# An antibody Fv against an ArsR family transcriptional regulator

The binder covers a stretch of β-strands on an ArsR family transcriptional regulator from bacteria, along with the neighbouring helices and loops. This surface mixes nonpolar side chains with charged and polar ones.

Target sequence: MTEAINKKDLKQSYKDSPTTAGIYLIANTQTGHKLLASAANAQGVLNRHLFELKFGQHRNKALQQAWNQYGEPAFEFTVLEKVKPDEQNVKAALEKLLETWQQKLRIAHEHSY

Starting Fv: VH: QVQLQESGPGLVKPSETLSLTCTVSGFPISWYVLHWVRQAPGKGLEWLGVIRSDRKTNYNTPFTSRLTISVDTSKNQFSLKLSSVTAADTAVYYCARGGVFGLSHWGQGTLVTVSS VL: EIVLTQSPDFQSVTPKEKVTITCRASQSIGVYLHWYQQKPDQSPKLLIKVAVVLESGIPSRFSGSGSGTDFTLTINSLEAEDAATYYCQQSDRFPWTFGQGTKLEIK

Binder residues carry H: or L: for the heavy or light chain, and target residues have no prefix. Numbering is sequential along each chain, not by an antibody scheme. All structures and binding outcomes here are computed, and none is measured. Each step makes one change to the template, meaning the best design so far.

## The strand face and its flanks

The first step, H:Phe101→Leu, replaces a CDR-H3 ring that lies against Leu25, Ala27, Thr29, Lys34 and Glu76. Carrying it, the binder is predicted to attach more firmly, and it becomes the template. Leucine keeps Leu25, Ala27 and Glu76. Nearby, L:Lys49 trades its salt bridge with Glu76 for contact with Thr78, and L:Glu55 no longer sits near the like charge of Glu76. A compact aliphatic group may fit these strands better than a ring.

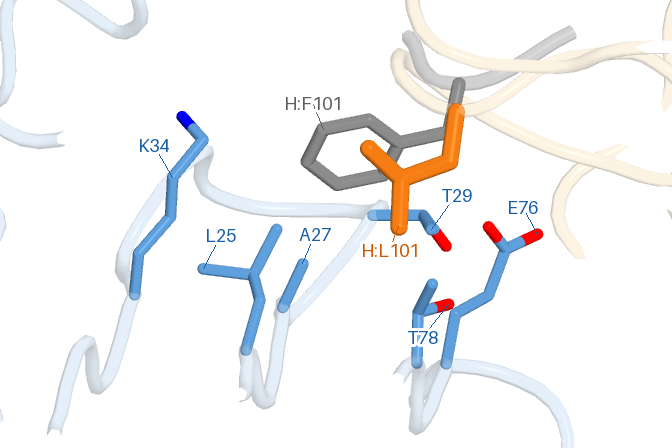
H:Phe101→Leu with Leu25, Ala27 and Glu76, showing the old side chain in gray, the new in orange and target residues in blue. In every panel, a dashed line is a polar contact in that particular model; the text counts only contacts that most of the models share.

L:Tyr32→Asp replaces a CDR-L1 tyrosine that rests on Lys34 and Leu105 and hydrogen-bonds to the Leu105 backbone. This variant is computed to bind far more weakly than the template and is dropped. No reliable pose emerges. Aspartate is probably too short for that bond and too polar to cover the leucine.

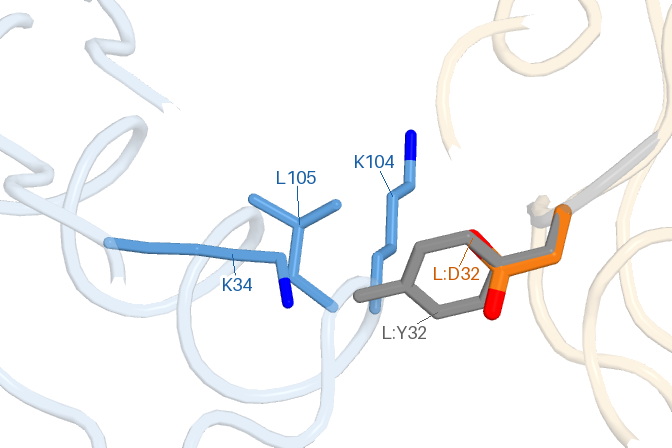
L:Tyr32→Asp laid onto the template's pose, with Lys34, Lys104 and Leu105.

In CDR-H1, H:Phe27→Met alters a contact with the helical residues Glu72 and Pro73. Relative to the template, predicted binding is about unchanged, so phenylalanine stays. Methionine touches only Pro73, and L:Lys49 loses Thr78. Nonpolar cover for the proline may be what matters here.

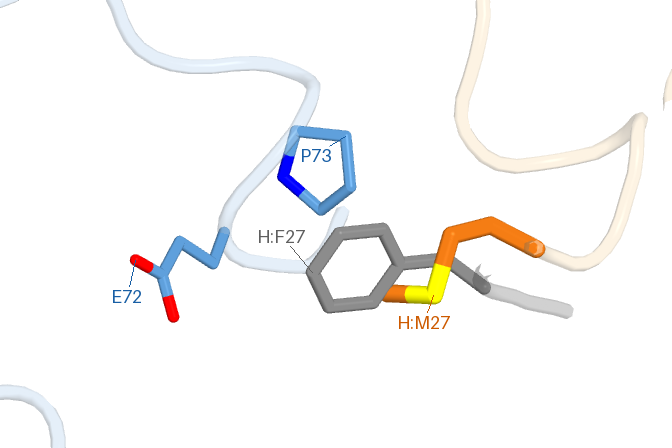
H:Phe27→Met beside Glu72 and Pro73.

## The loops at Arg106 and Gln30

L:Gly30→Gln adds a side chain where CDR-L1 only grazes Lys104 and Arg106. Taken alone, it is expected to make binding far less tight, and the template stands. The variant cannot be placed with confidence. One possibility is that the amide loses water without finding a hydrogen-bond partner.

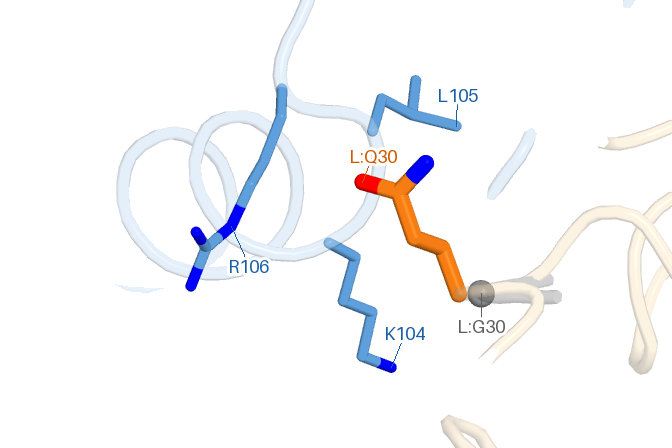
L:Gly30→Gln with Lys104, Leu105 and Arg106.

H:Ser53→Pro changes a CDR-H2 serine that hydrogen-bonds to Gln30 through both backbone and side chain. With proline, the binder is predicted to attach far less firmly, so serine is kept. The bound arrangement is uncertain, but proline has neither a hydroxyl nor a backbone NH and probably cannot reproduce those bonds.

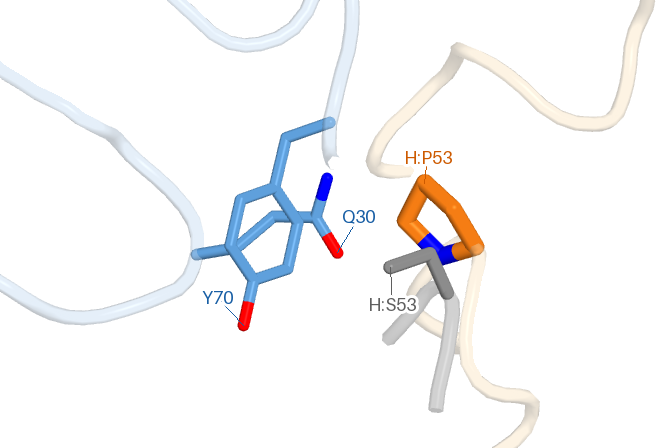
H:Ser53→Pro with Gln30 and Tyr70.

L:Gly30→Glu puts an acid at the glycine bordering Lys104 and Arg106. In the model this binder binds far more weakly than the template, and it is set aside. It has no dependable pose. Basic neighbours apparently do not ensure a useful salt bridge, and the position may disfavor polar groups generally.

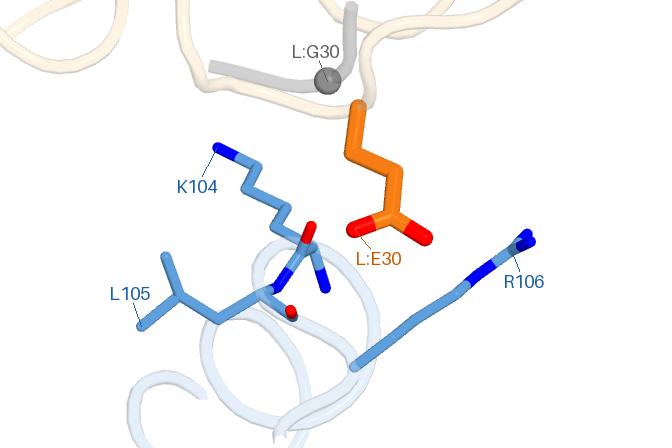
L:Gly30→Glu with Lys104, Leu105 and Arg106.

L:Gly30→Leu puts a branched hydrocarbon at the same lightly contacting position. The binder is improved in predicted binding and becomes the template. Leucine lies against Arg106, L:Val50 gains Trp101, and L:Lys49 loses Thr78. Together, the three variants suggest that there is room for a side chain, provided it is nonpolar, perhaps because it meets the aliphatic stem of the arginine.

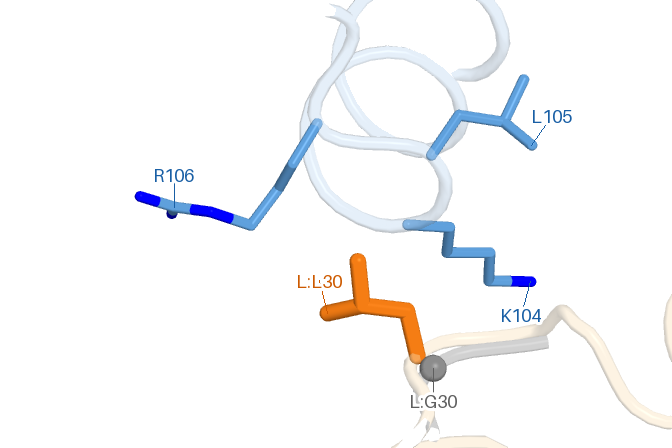
L:Gly30→Leu with Lys104, Leu105 and Arg106.

## CDR-H3 beside Glu76

H:Leu101→Phe puts the ring back where leucine touches Leu25, Ala27 and Glu76. On its own, this change is expected to loosen binding, and leucine remains. Phenylalanine reaches the same three residues, and L:Lys49 regains its salt bridge with Glu76. That bridge accompanies the weaker prediction in both comparisons, which suggests that side-chain fit matters more here.

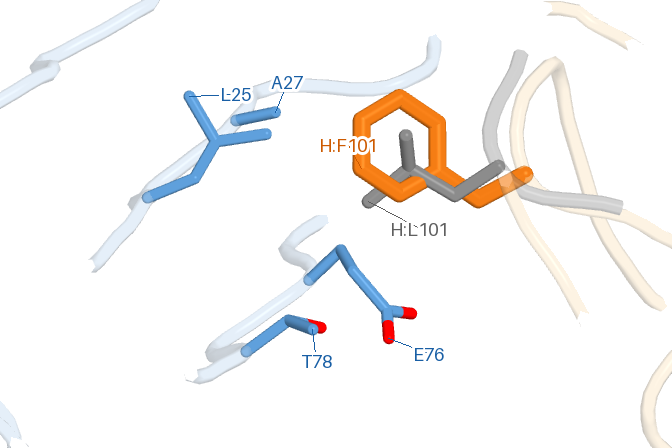
H:Leu101→Phe with Leu25, Ala27, Glu76 and Thr78.

H:Gly98→Asp changes a CDR-H3 glycine in marginal contact with Thr29 and Glu76. Carrying aspartate, the binder is modelled as attaching less firmly, so glycine stays. The new residue only brushes Thr29, while H:Val100 gains contact with that threonine. An added negative charge near Glu76 is a plausible cost.

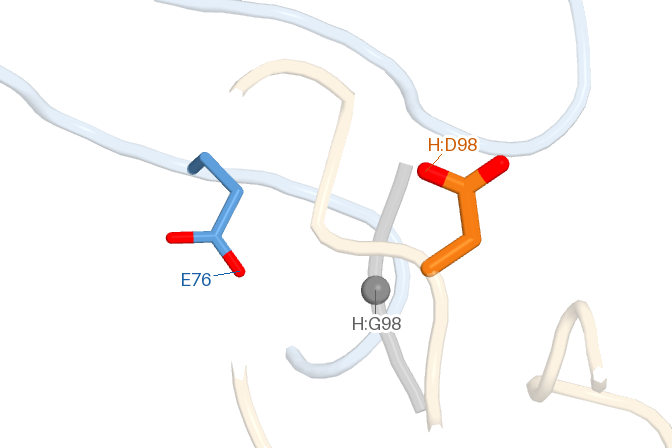
H:Gly98→Asp beside Glu76.

## The rim around Gln30

H:Arg52→Glu reverses the charge of a CDR-H2 residue that scarcely reaches Gln30. This binder is computed to bind far more weakly than the template and is not kept. Glutamate touches Gln30 just as lightly, and the only loss is between L:Val50 and Trp101. The contacts do not explain so large an effect.

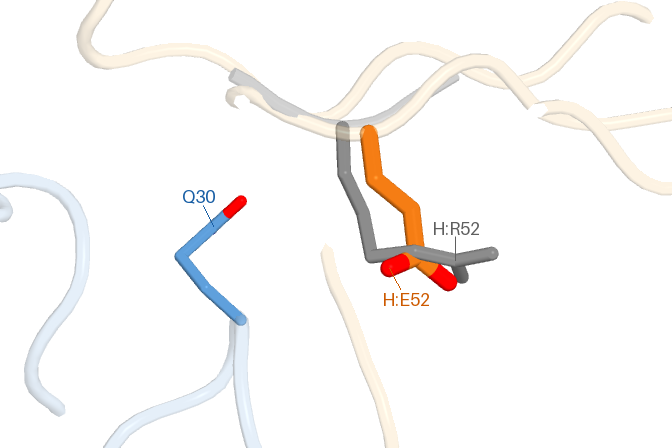
H:Arg52→Glu beside Gln30.

H:Tyr32→Glu replaces a CDR-H1 ring that also skims Gln30. Relative to the template, predicted binding is impaired, and tyrosine stays. Glutamate grazes Pro73, H:Arg52 settles against Gln30, and H:Leu101 gains a backbone hydrogen bond to Glu76, while L:Val50 loses Trp101. These shifts give no clear cause, though the ring may help support its own loop.

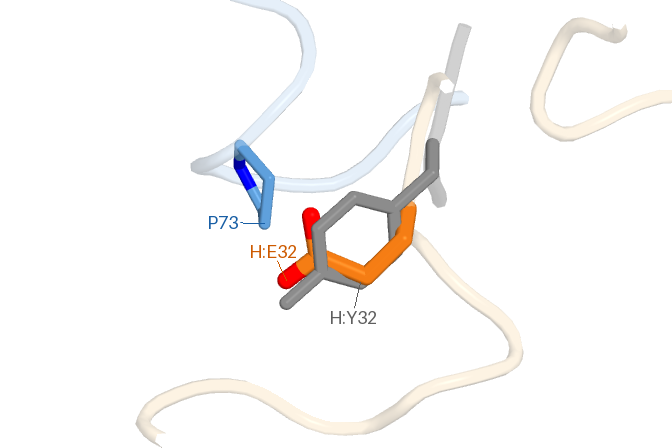
H:Tyr32→Glu beside Pro73.

H:Arg52→Leu puts an uncharged side chain at the CDR-H2 position bordering Gln30. By itself, it is expected to make binding far less tight, so arginine is retained. No trustworthy pose results. Since both an acid and a hydrocarbon fare badly, arginine may contribute through its positive charge or by organizing nearby binder residues.

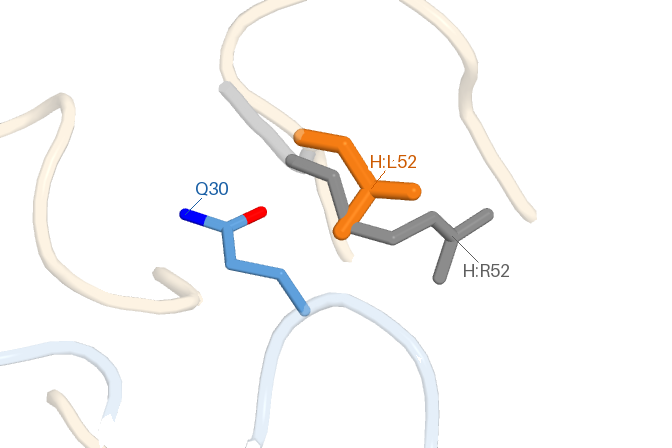
H:Arg52→Leu laid onto the template's pose, with Gln30.

## The patch at Leu25 and Ala27

H:Leu101→Tyr introduces a phenol where leucine meets Leu25, Ala27 and Glu76. With it, the binder is predicted to attach far less firmly, and the template holds. Its placement is unresolved. Tyrosine may combine the poorer fit of a ring with the cost of burying a hydroxyl.

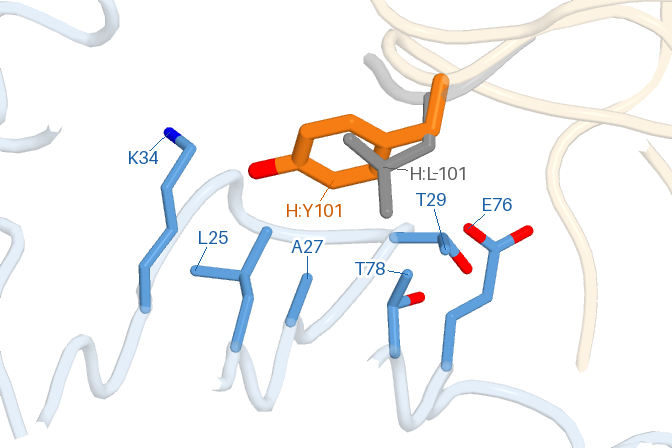
H:Leu101→Tyr with Leu25, Ala27, Thr29, Lys34, Glu76 and Thr78.

H:Leu101→His offers the same three target residues a smaller ring. This variant is computed to bind far more weakly than the template and is discarded. It too lacks a reliable pose. Leucine ranks above phenylalanine, and both polar rings fall far behind leucine, pointing to a preference for compact, nonpolar side chains.

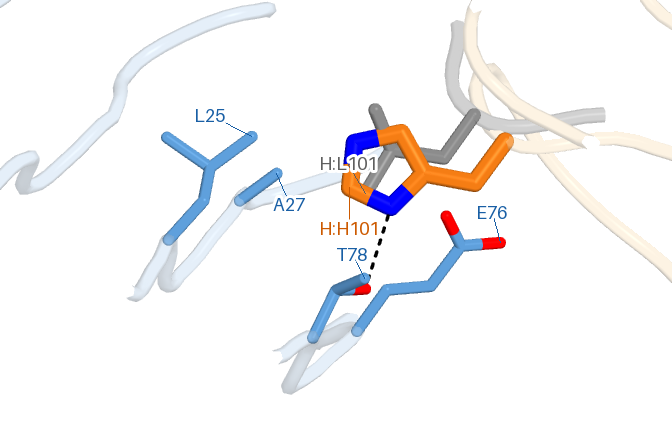
H:Leu101→His with Leu25, Ala27, Glu76 and Thr78.

## The helix at Pro73

H:Trp31→Lys replaces a CDR-H1 indole spread over Tyr70, Gly71 and Pro73. Carrying lysine, the binder is improved in modelled binding and becomes the template. The residue keeps Pro73, gives up the other two contacts and forms a backbone hydrogen bond to Gln30. No salt bridge appears, so the benefit may come from the loop seating better without the bulky ring.

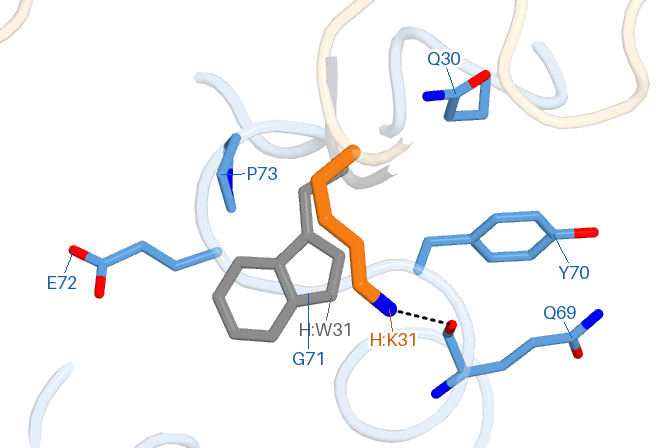
H:Trp31→Lys with Gln30 and the stretch from Gln69 to Pro73.

## CDR-L3 and CDR-H3

L:Ser91→Asn changes a CDR-L3 residue with no consistent target contact. Taken alone, the variant is expected to bind more tightly than the template, which it replaces. Asparagine makes no lasting contact either, but CDR-H3 engages differently. H:Val100 now meets Ala27 and Lys34 and makes a backbone hydrogen bond to Glu76, while H:Leu101 leaves Leu25 and Ala27. The effect is probably indirect, through the positioning of that loop.

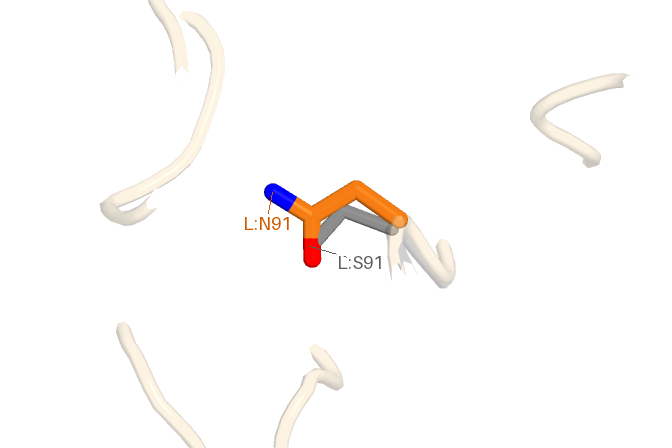
L:Ser91→Asn, with no target residue near enough to draw.

H:Gly102→Ala adds a methyl group to a CDR-H3 residue that just reaches Glu76. With it, the binder is predicted to attach far less firmly, so glycine stays. Alanine still only brushes Glu76, but H:Gly99 loses its backbone hydrogen bond to that residue and H:Phe27 loses Pro73. The loop may need a conformation or close fit that glycine alone allows.

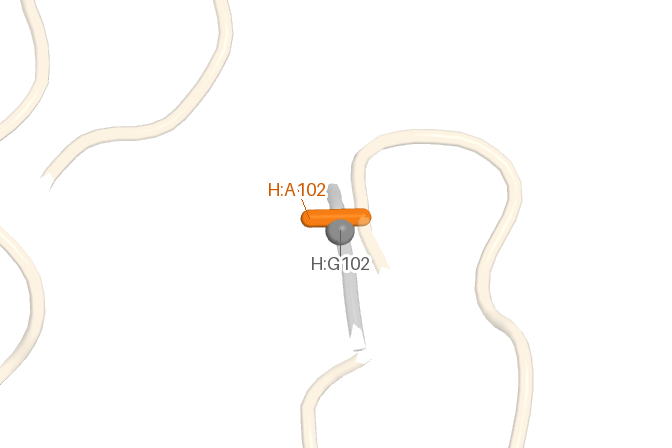
H:Gly102→Ala, with no target residue near enough to draw.

## The whole interface

The best design overall carries H:Trp31→Lys/H:Phe101→Leu/L:Gly30→Leu/L:Ser91→Asn. It is predicted to bind far more strongly than the starting Fv, and its interface is modelled with confidence.

Final Fv: VH: QVQLQESGPGLVKPSETLSLTCTVSGFPISKYVLHWVRQAPGKGLEWLGVIRSDRKTNYNTPFTSRLTISVDTSKNQFSLKLSSVTAADTAVYYCARGGVLGLSHWGQGTLVTVSS VL: EIVLTQSPDFQSVTPKEKVTITCRASQSILVYLHWYQQKPDQSPKLLIKVAVVLESGIPSRFSGSGSGTDFTLTINSLEAEDAATYYCQQNDRFPWTFGQGTKLEIK

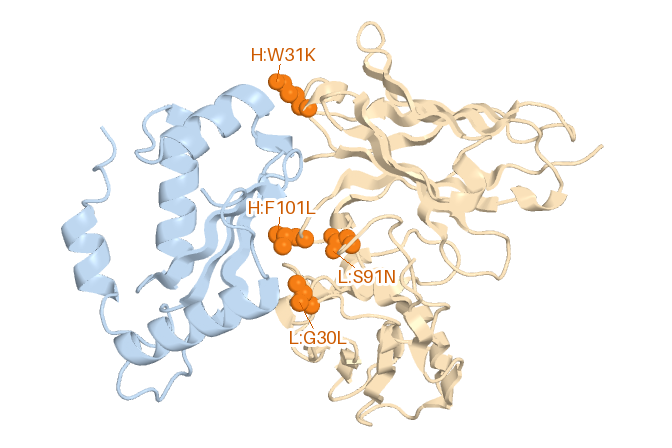
The final complex, with the target pale blue, the binder pale orange and side chains that differ from the start as orange spheres.

On the strands, the predictions favor a CDR-H3 that bonds to Glu76 through the backbone of H:Gly99, H:Val100 and H:Leu101. Compact aliphatic side chains suit this face, with H:Val100 on Ala27 and Lys34, and H:Leu101 on Glu76 and Thr78. H:Gly98, H:Gly102 and L:Asn91 appear to support that arrangement.

On the heavy-chain flank, the favored design covers Pro73 with H:Phe27, H:Lys31 and H:Tyr32, while H:Arg97 bonds to its backbone. Methionine serves about as well as H:Phe27. Gln30 takes hydrogen bonds from H:Ser53 and the H:Lys31 backbone, with H:Val33 alongside. On the light-chain flank, the predictions favor nonpolar contact: L:Leu30 on Arg106, L:Val31 on Lys104 and Leu105, L:Val52 on Trp101 and L:Val53 on Leu80. L:Tyr32 supplies both packing and a hydrogen bond at Leu105.

The predictions argue against rings, especially polar ones, in place of H:Leu101, polar side chains in place of L:Leu30, and proline in place of H:Ser53. They also disfavor every acidic substitution tried, even beside basic target residues. H:Arg52 and H:Gly102 are best preserved: both hardly touch the target, yet each replacement tried costs a great deal of predicted binding.